The target is a UspA domain-containing protein from Aquificota.

Target sequence: MVKIQKILVNIDLTTSAVKAVEWGKTLASLSNAELILFYDMEEVKSVGDYANLFAFPVEVDLEEKTKEKVKKALERYLKDFEGKFKYEFFCCGKDNLSKYIQENNVDLAILSEKYMSAVSKISCPVLITK

Starting minibinder sequence: SKEEAKKLRDEIKKLLEKYLKLADDNGDEQAKGNLLYMKAMMNGYGDSFSEKELKQLIEMIEFGIRLEAQ

Backbone model:
């Protein structure tokens, strides 16, 4: 019998992340697992680097603003979830998702279909939401 | 290419107008000021950006739109 203790949902600032979160909530509730809401901070770093490169105004708190917006965007979908969950804002480098999964013994990863290309590097079972 | 760079600059113009509308709807005066600056920079220096740089600008602006839309 497979024991599931950690379920990861890969999130972003798009509506496709909502379906992945809802599936994560359901499966975490059924398995009594911790739900990990994973956000890859590499995009935020890249945007900051581009702003500096072009000498555009740099928002000093871009990282914190992004974290606040992600949490706010998802709070209404998580308010009915009674299990353990946490946000993981992971930085930085190449292949952050697969690194985190391996390093933290994630048992199941839930991704929207736009992240299909990441599947080959992930060391646990993957559920793709459409 | 010269044609591809023009297409990217036109896309940036469209994205900046979309972002400005969102910022205005939200009352986000800091974003509005930054975007007017970016618009002026594109009007004055847009032709000096390489195709790679234009793609980086698009990525940056699209991310800002996603944040503003939350």
């Amino acid at each position: 019998m497979v024991k599931i203790q950690k379920i990861l949902v890969n999130i972003d600032l798009t509506t496709s992340a909502v379906k992945a979160v809802e599936w994560g909530k359901t499966l975490a509730s059924l398995s009594n697992a911790e739900l990990i809401l994973f956000y890859d901070m590499e995009e935020v770093k890249s945007v900051g680097d581009y702003a500096n490169l072009f000498a555009f105004p740099v928002e000093v708190d871009l990282e914190e603003k992004t974290k606040e917006k992600v949490k706010k965007a998802l709070e209404r979908y998580l308010k009915d979830f009674e299990g353990k969950f946490k946000y993981e804002f992971f930085c930085c480098g190449k292949d952050n998702l697969s690194k985190y999964i391996q390093e933290n013994n994630v048992d199941l990863a839930i991704l929207s279909e736009k992240y299909m290309s990441a599947v080959s590097k992930i060391s646990c079972p993957v559920l793709i939401t459409k | 290419s010269k044609e591809e760079a023009k297409k990217l600059r036109d896309e940036i113009k469209k994205l900046l107008e979309k972002y400005l509308k969102l910022a205005d709807d939200n009352g986000d005066e800091q974003a509005k000021g930054n975007l007017l600056y970016m618009k002026a920079m594109m009007n004055g220096y847009g032709d000096s950006f390489s195709e790679k740089e234009l793609k980086q600008l698009i990525e940056m602006i699209e991310f800002g739109i996603r944040l503003e839309a939350q």

All structures here are modelled, so every effect on binding is a prediction rather than a measurement.

Does making Y37V, E59L and R66W in the starting binder, our first reference, sacrifice binding strength? Yes, a great deal of predicted strength is lost. In the reference, binder Y37 lies against target F56 and P57, binder E59 hydrogen-bonds to target Y50, and binder R66 forms a salt bridge with target E43. Tryptophan cannot supply that charge, which may matter, but the variant has no reliable placement to inspect.

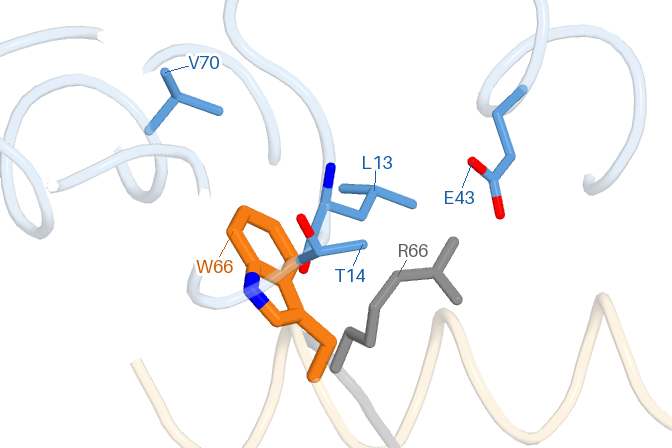
R66W beside target L13, T14 and E43, with the old side chain gray, the new one orange and target residues blue. Each close-up shows one of several predicted models, with close polar atoms joined by dashes; a bond that most other predictions lack is treated as absent in the text.

Does the E53Q, Q56M and L57S variant hold on to the target more tightly? Seemingly not; its modelled grip loosens. All three original residues sit on the binder's third helix and touch target F54, with L57 also reaching target F56. The new contacts are uncertain, but a small polar serine would plausibly cover those two rings poorly.

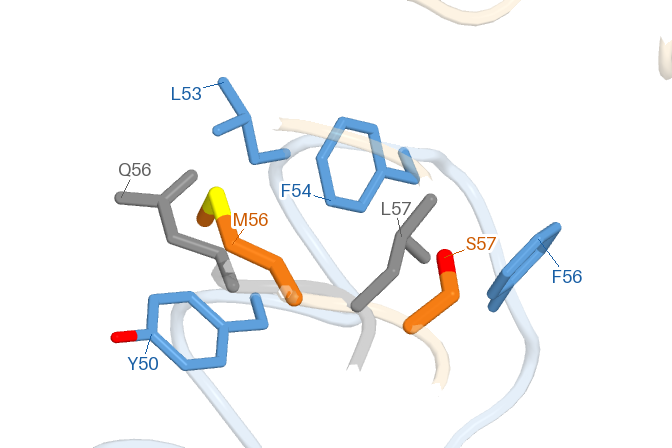
Q56M and L57S with target Y50, L53, F54 and F56.

Do F49Y and E59V weaken or strengthen binding? They strengthen it in the prediction, and this variant becomes the reference. Binder position 49, in a loop, keeps its contact with target F54. Binder V59 gives up the hydrogen bond to target Y50 but still rests against it, suggesting that nonpolar contact is enough there. Binder R66 also gains a hydrogen bond to the backbone of target D12. Either mutation could account for the gain.

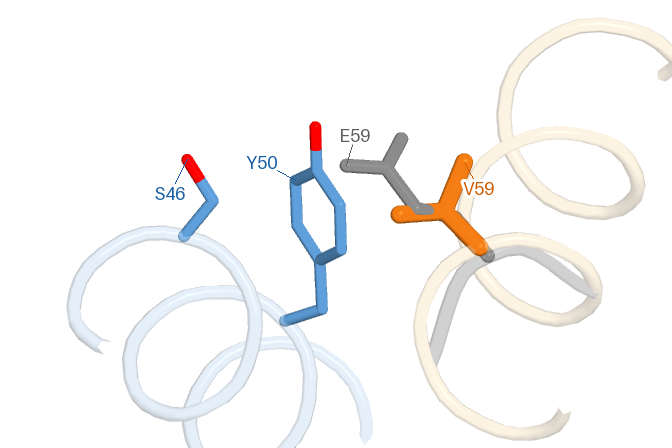
E59V with target S46 and Y50.

What verdict would you give M38V with F63M? Strongly unfavourable; computed binding falls far below the reference, and no dependable bound arrangement emerges. Before the change, M38 on the binder's second helix touches target F56, while binder F63 lies across target E43, V44 and V47. Valine has less reach and methionine lacks a flat ring, so either could leave a nonpolar patch poorly covered.

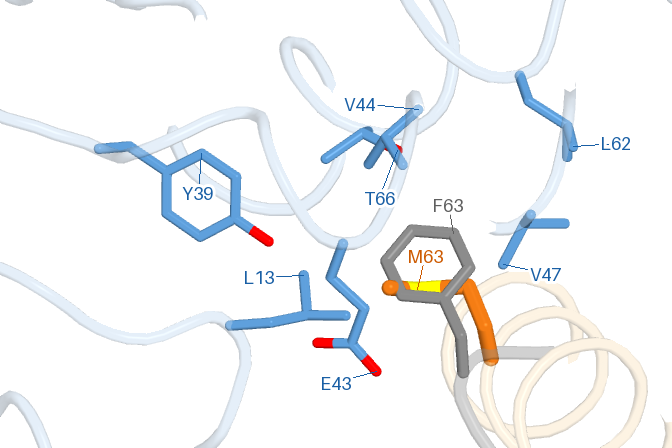
F63M among target E43, V44, V47 and L62.

Do L57V and M60E sacrifice binding strength? Yes, the predicted loss is large. In the reference, binder L57 meets target F54 and F56, and binder M60 sits among target Y50, A51 and F56. The variant cannot be placed with confidence, but burying a glutamate among such groups is usually costly, and shortening the neighbouring leucine may add to the cost.

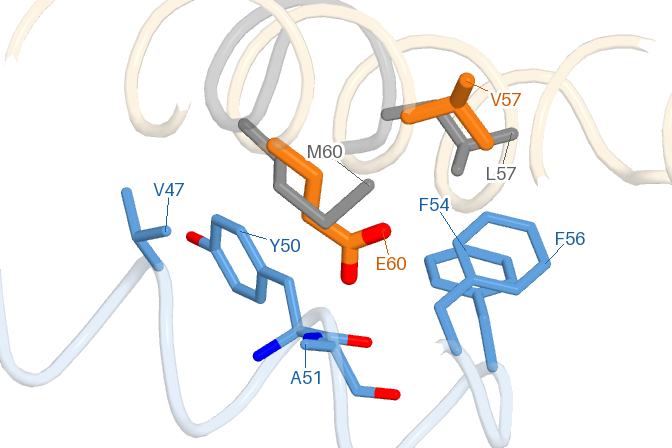
M60E and L57V, laid onto the earlier design's pose, with target Y50, A51, F54 and F56.

Does the Y37T and R66K variant grip the target more tightly? Seemingly not; its predicted hold loosens. Binder T37 still touches target P57 but loses target F56. Binder K66 keeps the salt bridge to target E43 and touches target L13, yet loses the hydrogen bond to the target D12 backbone. Binder D28 also comes near the like-charged target E59. Preserving the salt bridge is apparently not enough to offset these shifts.

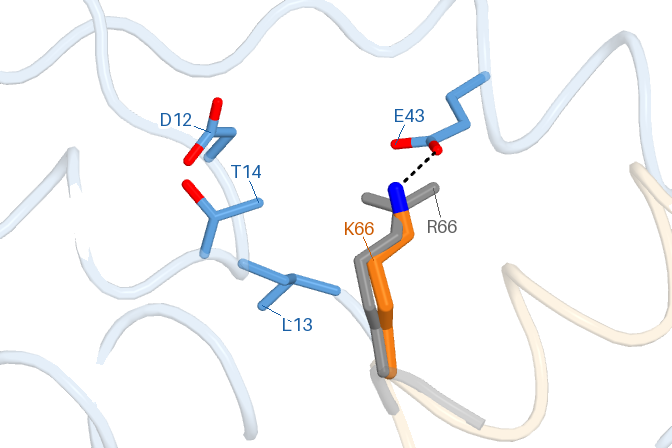
R66K with target D12, L13, T14 and E43.

Do N34E, Y49H and R66K weaken or strengthen binding? They weaken it sharply in the model, leaving the binder's position unresolved. In the reference, binder N34 touches target P57 and binder Y49 touches target F54. The lysine also appears in the previous step's milder loss, so a charge beside the proline or a smaller, more polar ring beside the phenylalanine may contribute here.

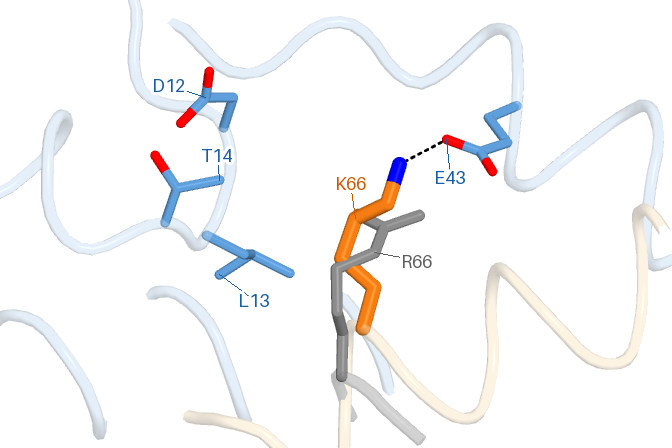
R66K near target D12, L13, T14 and E43.

What verdict would you give K14A, G44K and L57I? Favourable; predicted binding goes up, and all three pass into the new reference. Binder positions 14 and 44, on the first and second helices, make no lasting target contact before or after. Binder I57 touches target F54 and F56 as leucine does, while binder M60 gains target V47. Isoleucine's branching may adjust the fit, or the other mutations may influence the fold; the contacts do not settle which.

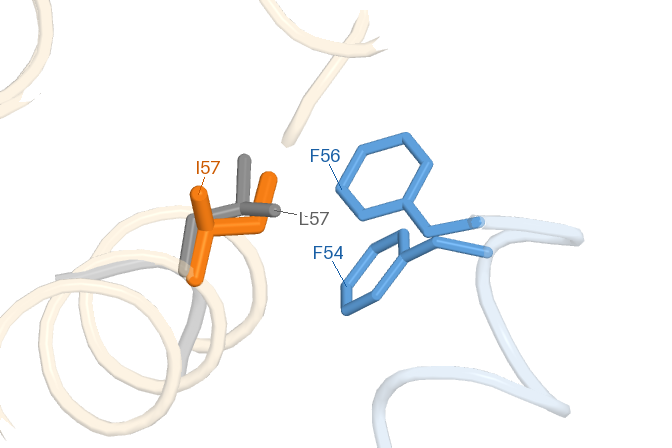
L57I with target F54 and F56.

Do E53D and R66Q sacrifice binding strength? Yes, computed strength drops steeply, and the variant yields no trustworthy complex. Aspartate shortens a binder side chain that reaches target F54 in the reference. Glutamine at binder position 66 can donate hydrogen bonds but cannot form a salt bridge with target E43, a plausible source of the loss.

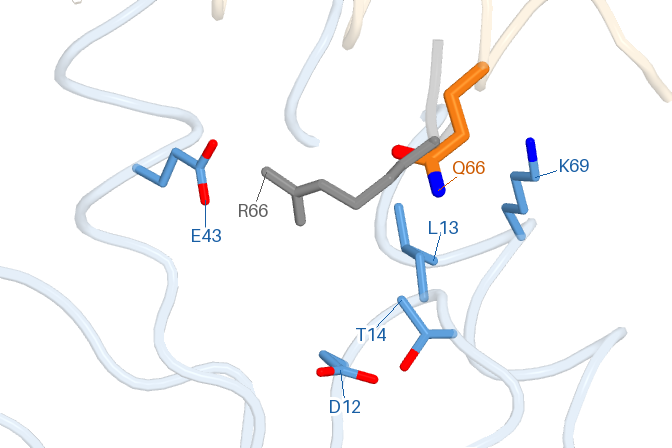
R66Q with target D12, L13, E43 and K69.

Does the I57Q and M60L variant hold the target more tightly? Seemingly not; its modelled grip slackens. Binder Q57 still touches target F54 and F56, but now offers those rings a polar amide. Binder L60 retains target Y50 and A51 while losing V47 and F56, which suggests that methionine's long, flexible chain spans this site better.

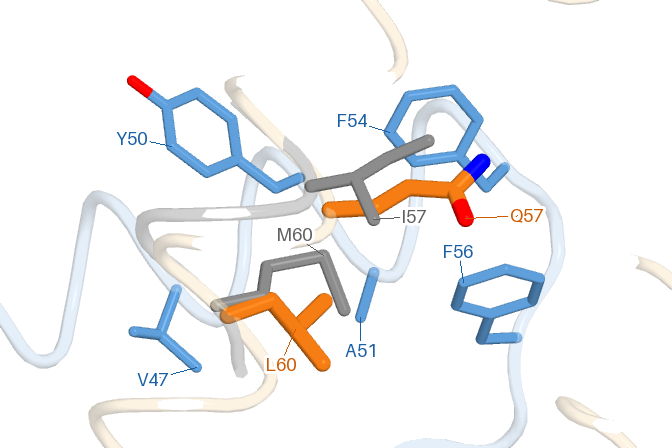
M60L and I57Q with target V47, Y50, A51, F54 and F56.

Do A31Y, R66H and L67Y weaken or strengthen binding? They are predicted to weaken it greatly. In the reference, binder A31 has no persistent target contact, and binder L67 rests on target T66 and K69. Two bulky tyrosines may be hard to accommodate, and a short, mostly neutral histidine is an unlikely partner for target E43. With the variant's placement in doubt, these remain guesses.

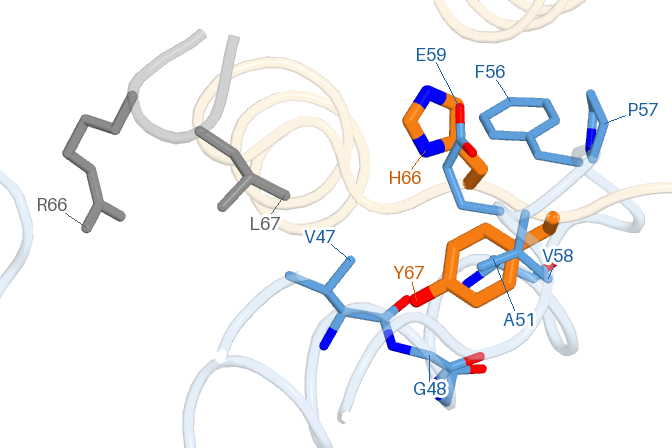
L67Y and R66H, laid onto the earlier design's pose, with target residues including V47, A51, F56 and P57.

What verdict would you give M38L, Y49F and M60I? Unfavourable; expected binding goes down. Each mutated position keeps its target partners: F56 for binder L38, F54 for binder F49, and V47, Y50, A51 and F56 for binder I60. However, the unchanged binder M41 loses contact with target F56. Replacing flexible methionines with branched side chains may disturb the fit around that ring, though the lost tyrosine hydroxyl could matter too.

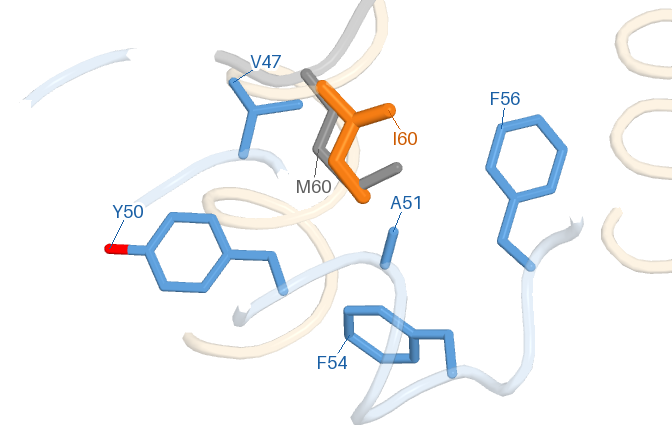
M60I with target V47, Y50, A51, F54 and F56.

Do I57H and Q70R sacrifice binding strength? Yes, by a wide predicted margin, and the new contacts cannot be read reliably. Histidine puts a polar ring where binder I57 meets target F54 and F56. At the binder's tip, Q70 hydrogen-bonds to the backbone of target L13 and touches target K69, so an arginine there might bring two positive charges together.

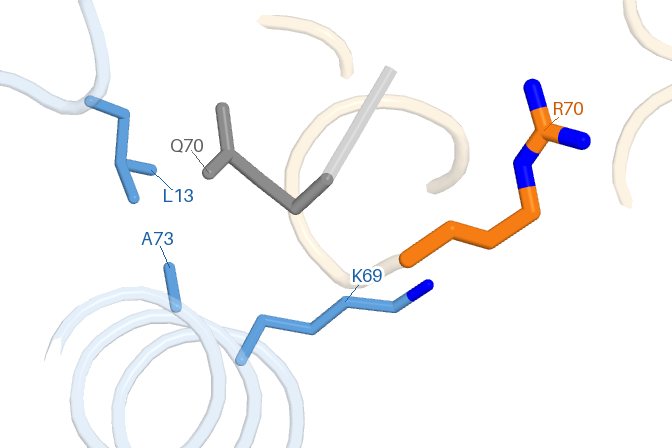
Q70R, laid onto the earlier design's pose, with target L13, K69 and A73.

Does the M38L and Y49W variant cling more tightly? Seemingly not; its computed hold is weaker. Binder L38 keeps target F56, and binder W49 reaches target F56 as well as F54, so the contacts do not explain the decline. M38L now appears in two losing variants, which casts suspicion on it without isolating it.

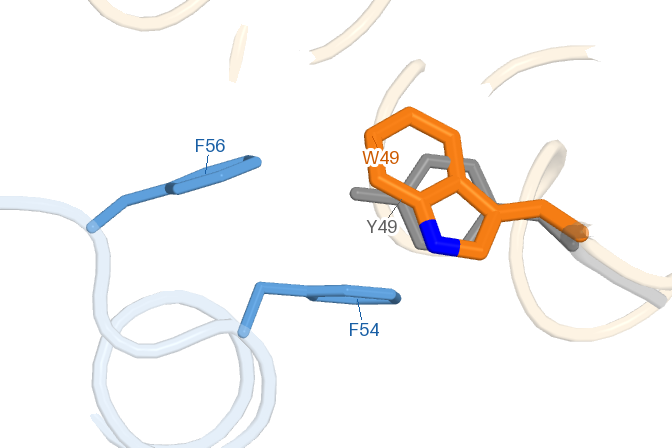
Y49W with target F54 and F56.

Do Y37I and Q70I weaken or strengthen binding? Neither; predicted binding is about steady, and the reference stays. Binder position 37 touches target P57 before and after. Binder I70 loses the backbone hydrogen bond to target L13, but keeps touching target L13 and K69 and adds A73. Elsewhere, binder M38 gains target P57 while binder M60 loses target V47. These gains and losses may simply cancel.

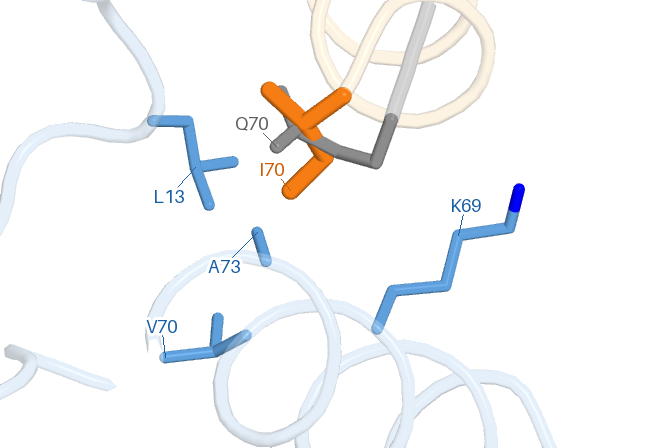
Q70I with target L13, K69, V70 and A73.

What verdict would you give Y19A with Q56M? Favourable; modelled binding rises, and both mutations join the reference. Binder position 19 has no steady target partner in either form. Binder M56 keeps target Y50 and F54 and adds L53, a nonpolar group that should suit methionine. Binder Q30 gains contact with target E59 and V60, including a hydrogen bond to the latter's backbone, while binder M60 loses target V47. The earlier loss involving Q56M may therefore reflect its companions, E53Q and L57S, although Y19A could share the credit here.

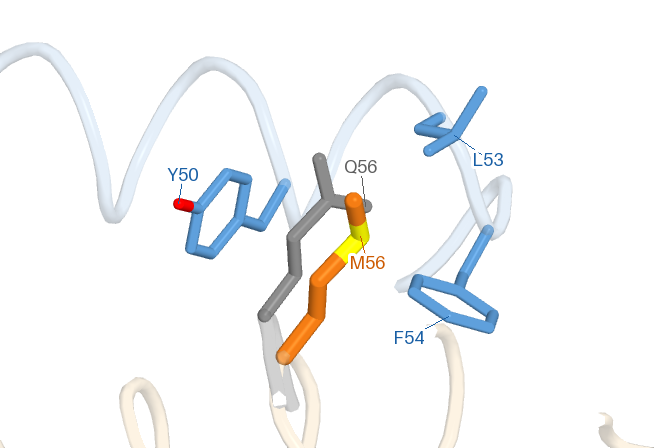
Q56M with target Y50, L53 and F54.

The best design overall carries K14A, Y19A, G44K, F49Y, Q56M, L57I and E59V, and is predicted to bind far better than the starting binder.

Final sequence: SKEEAKKLRDEIKALLEKALKLADDNGDEQAKGNLLYMKAMMNKYGDSYSEKELKMIIVMIEFGIRLEAQ

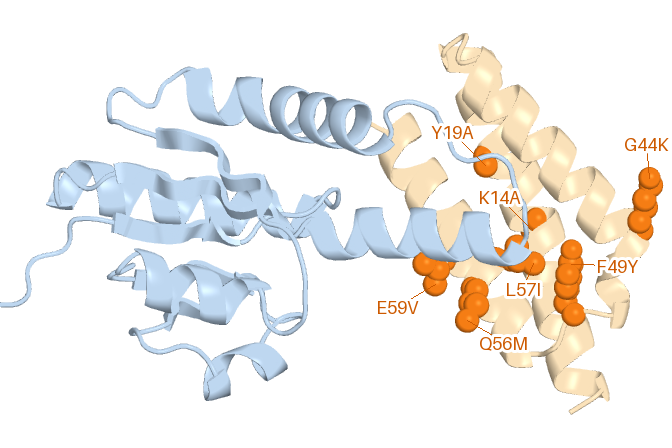
The whole final complex, with the target pale blue, the binder pale orange and side chains that differ from the start as orange spheres.

The predictions favour a binder that wraps target Y50, F54 and F56 in well-fitted, largely nonpolar side chains. Binder M56, I57, V59 and M60 do this from the third helix, supported by M38, M41 and Y49. Flexible methionine appears to suit binder positions 38, 56 and 60, with a branched hydrocarbon at 57 and tyrosine at 49. Nearby, binder N34 and Y37 cover target P57.

Farther along the third helix, the favoured arrangement has aromatic binder F63 over target V44 and V47, aliphatic binder L67 against target T66 and K69, and positive binder R66 paired with target E43. Every variant replacing that arginine fares worse, even with lysine, whereas binder positions 37 and 70 tolerate isoleucine together.

The predictions argue against polar side chains at binder position 57, a charge at 60, branched replacements for M38 or M60, and giving up F63 or R66. Because every step combines mutations, these preferences are inferred from patterns across variants.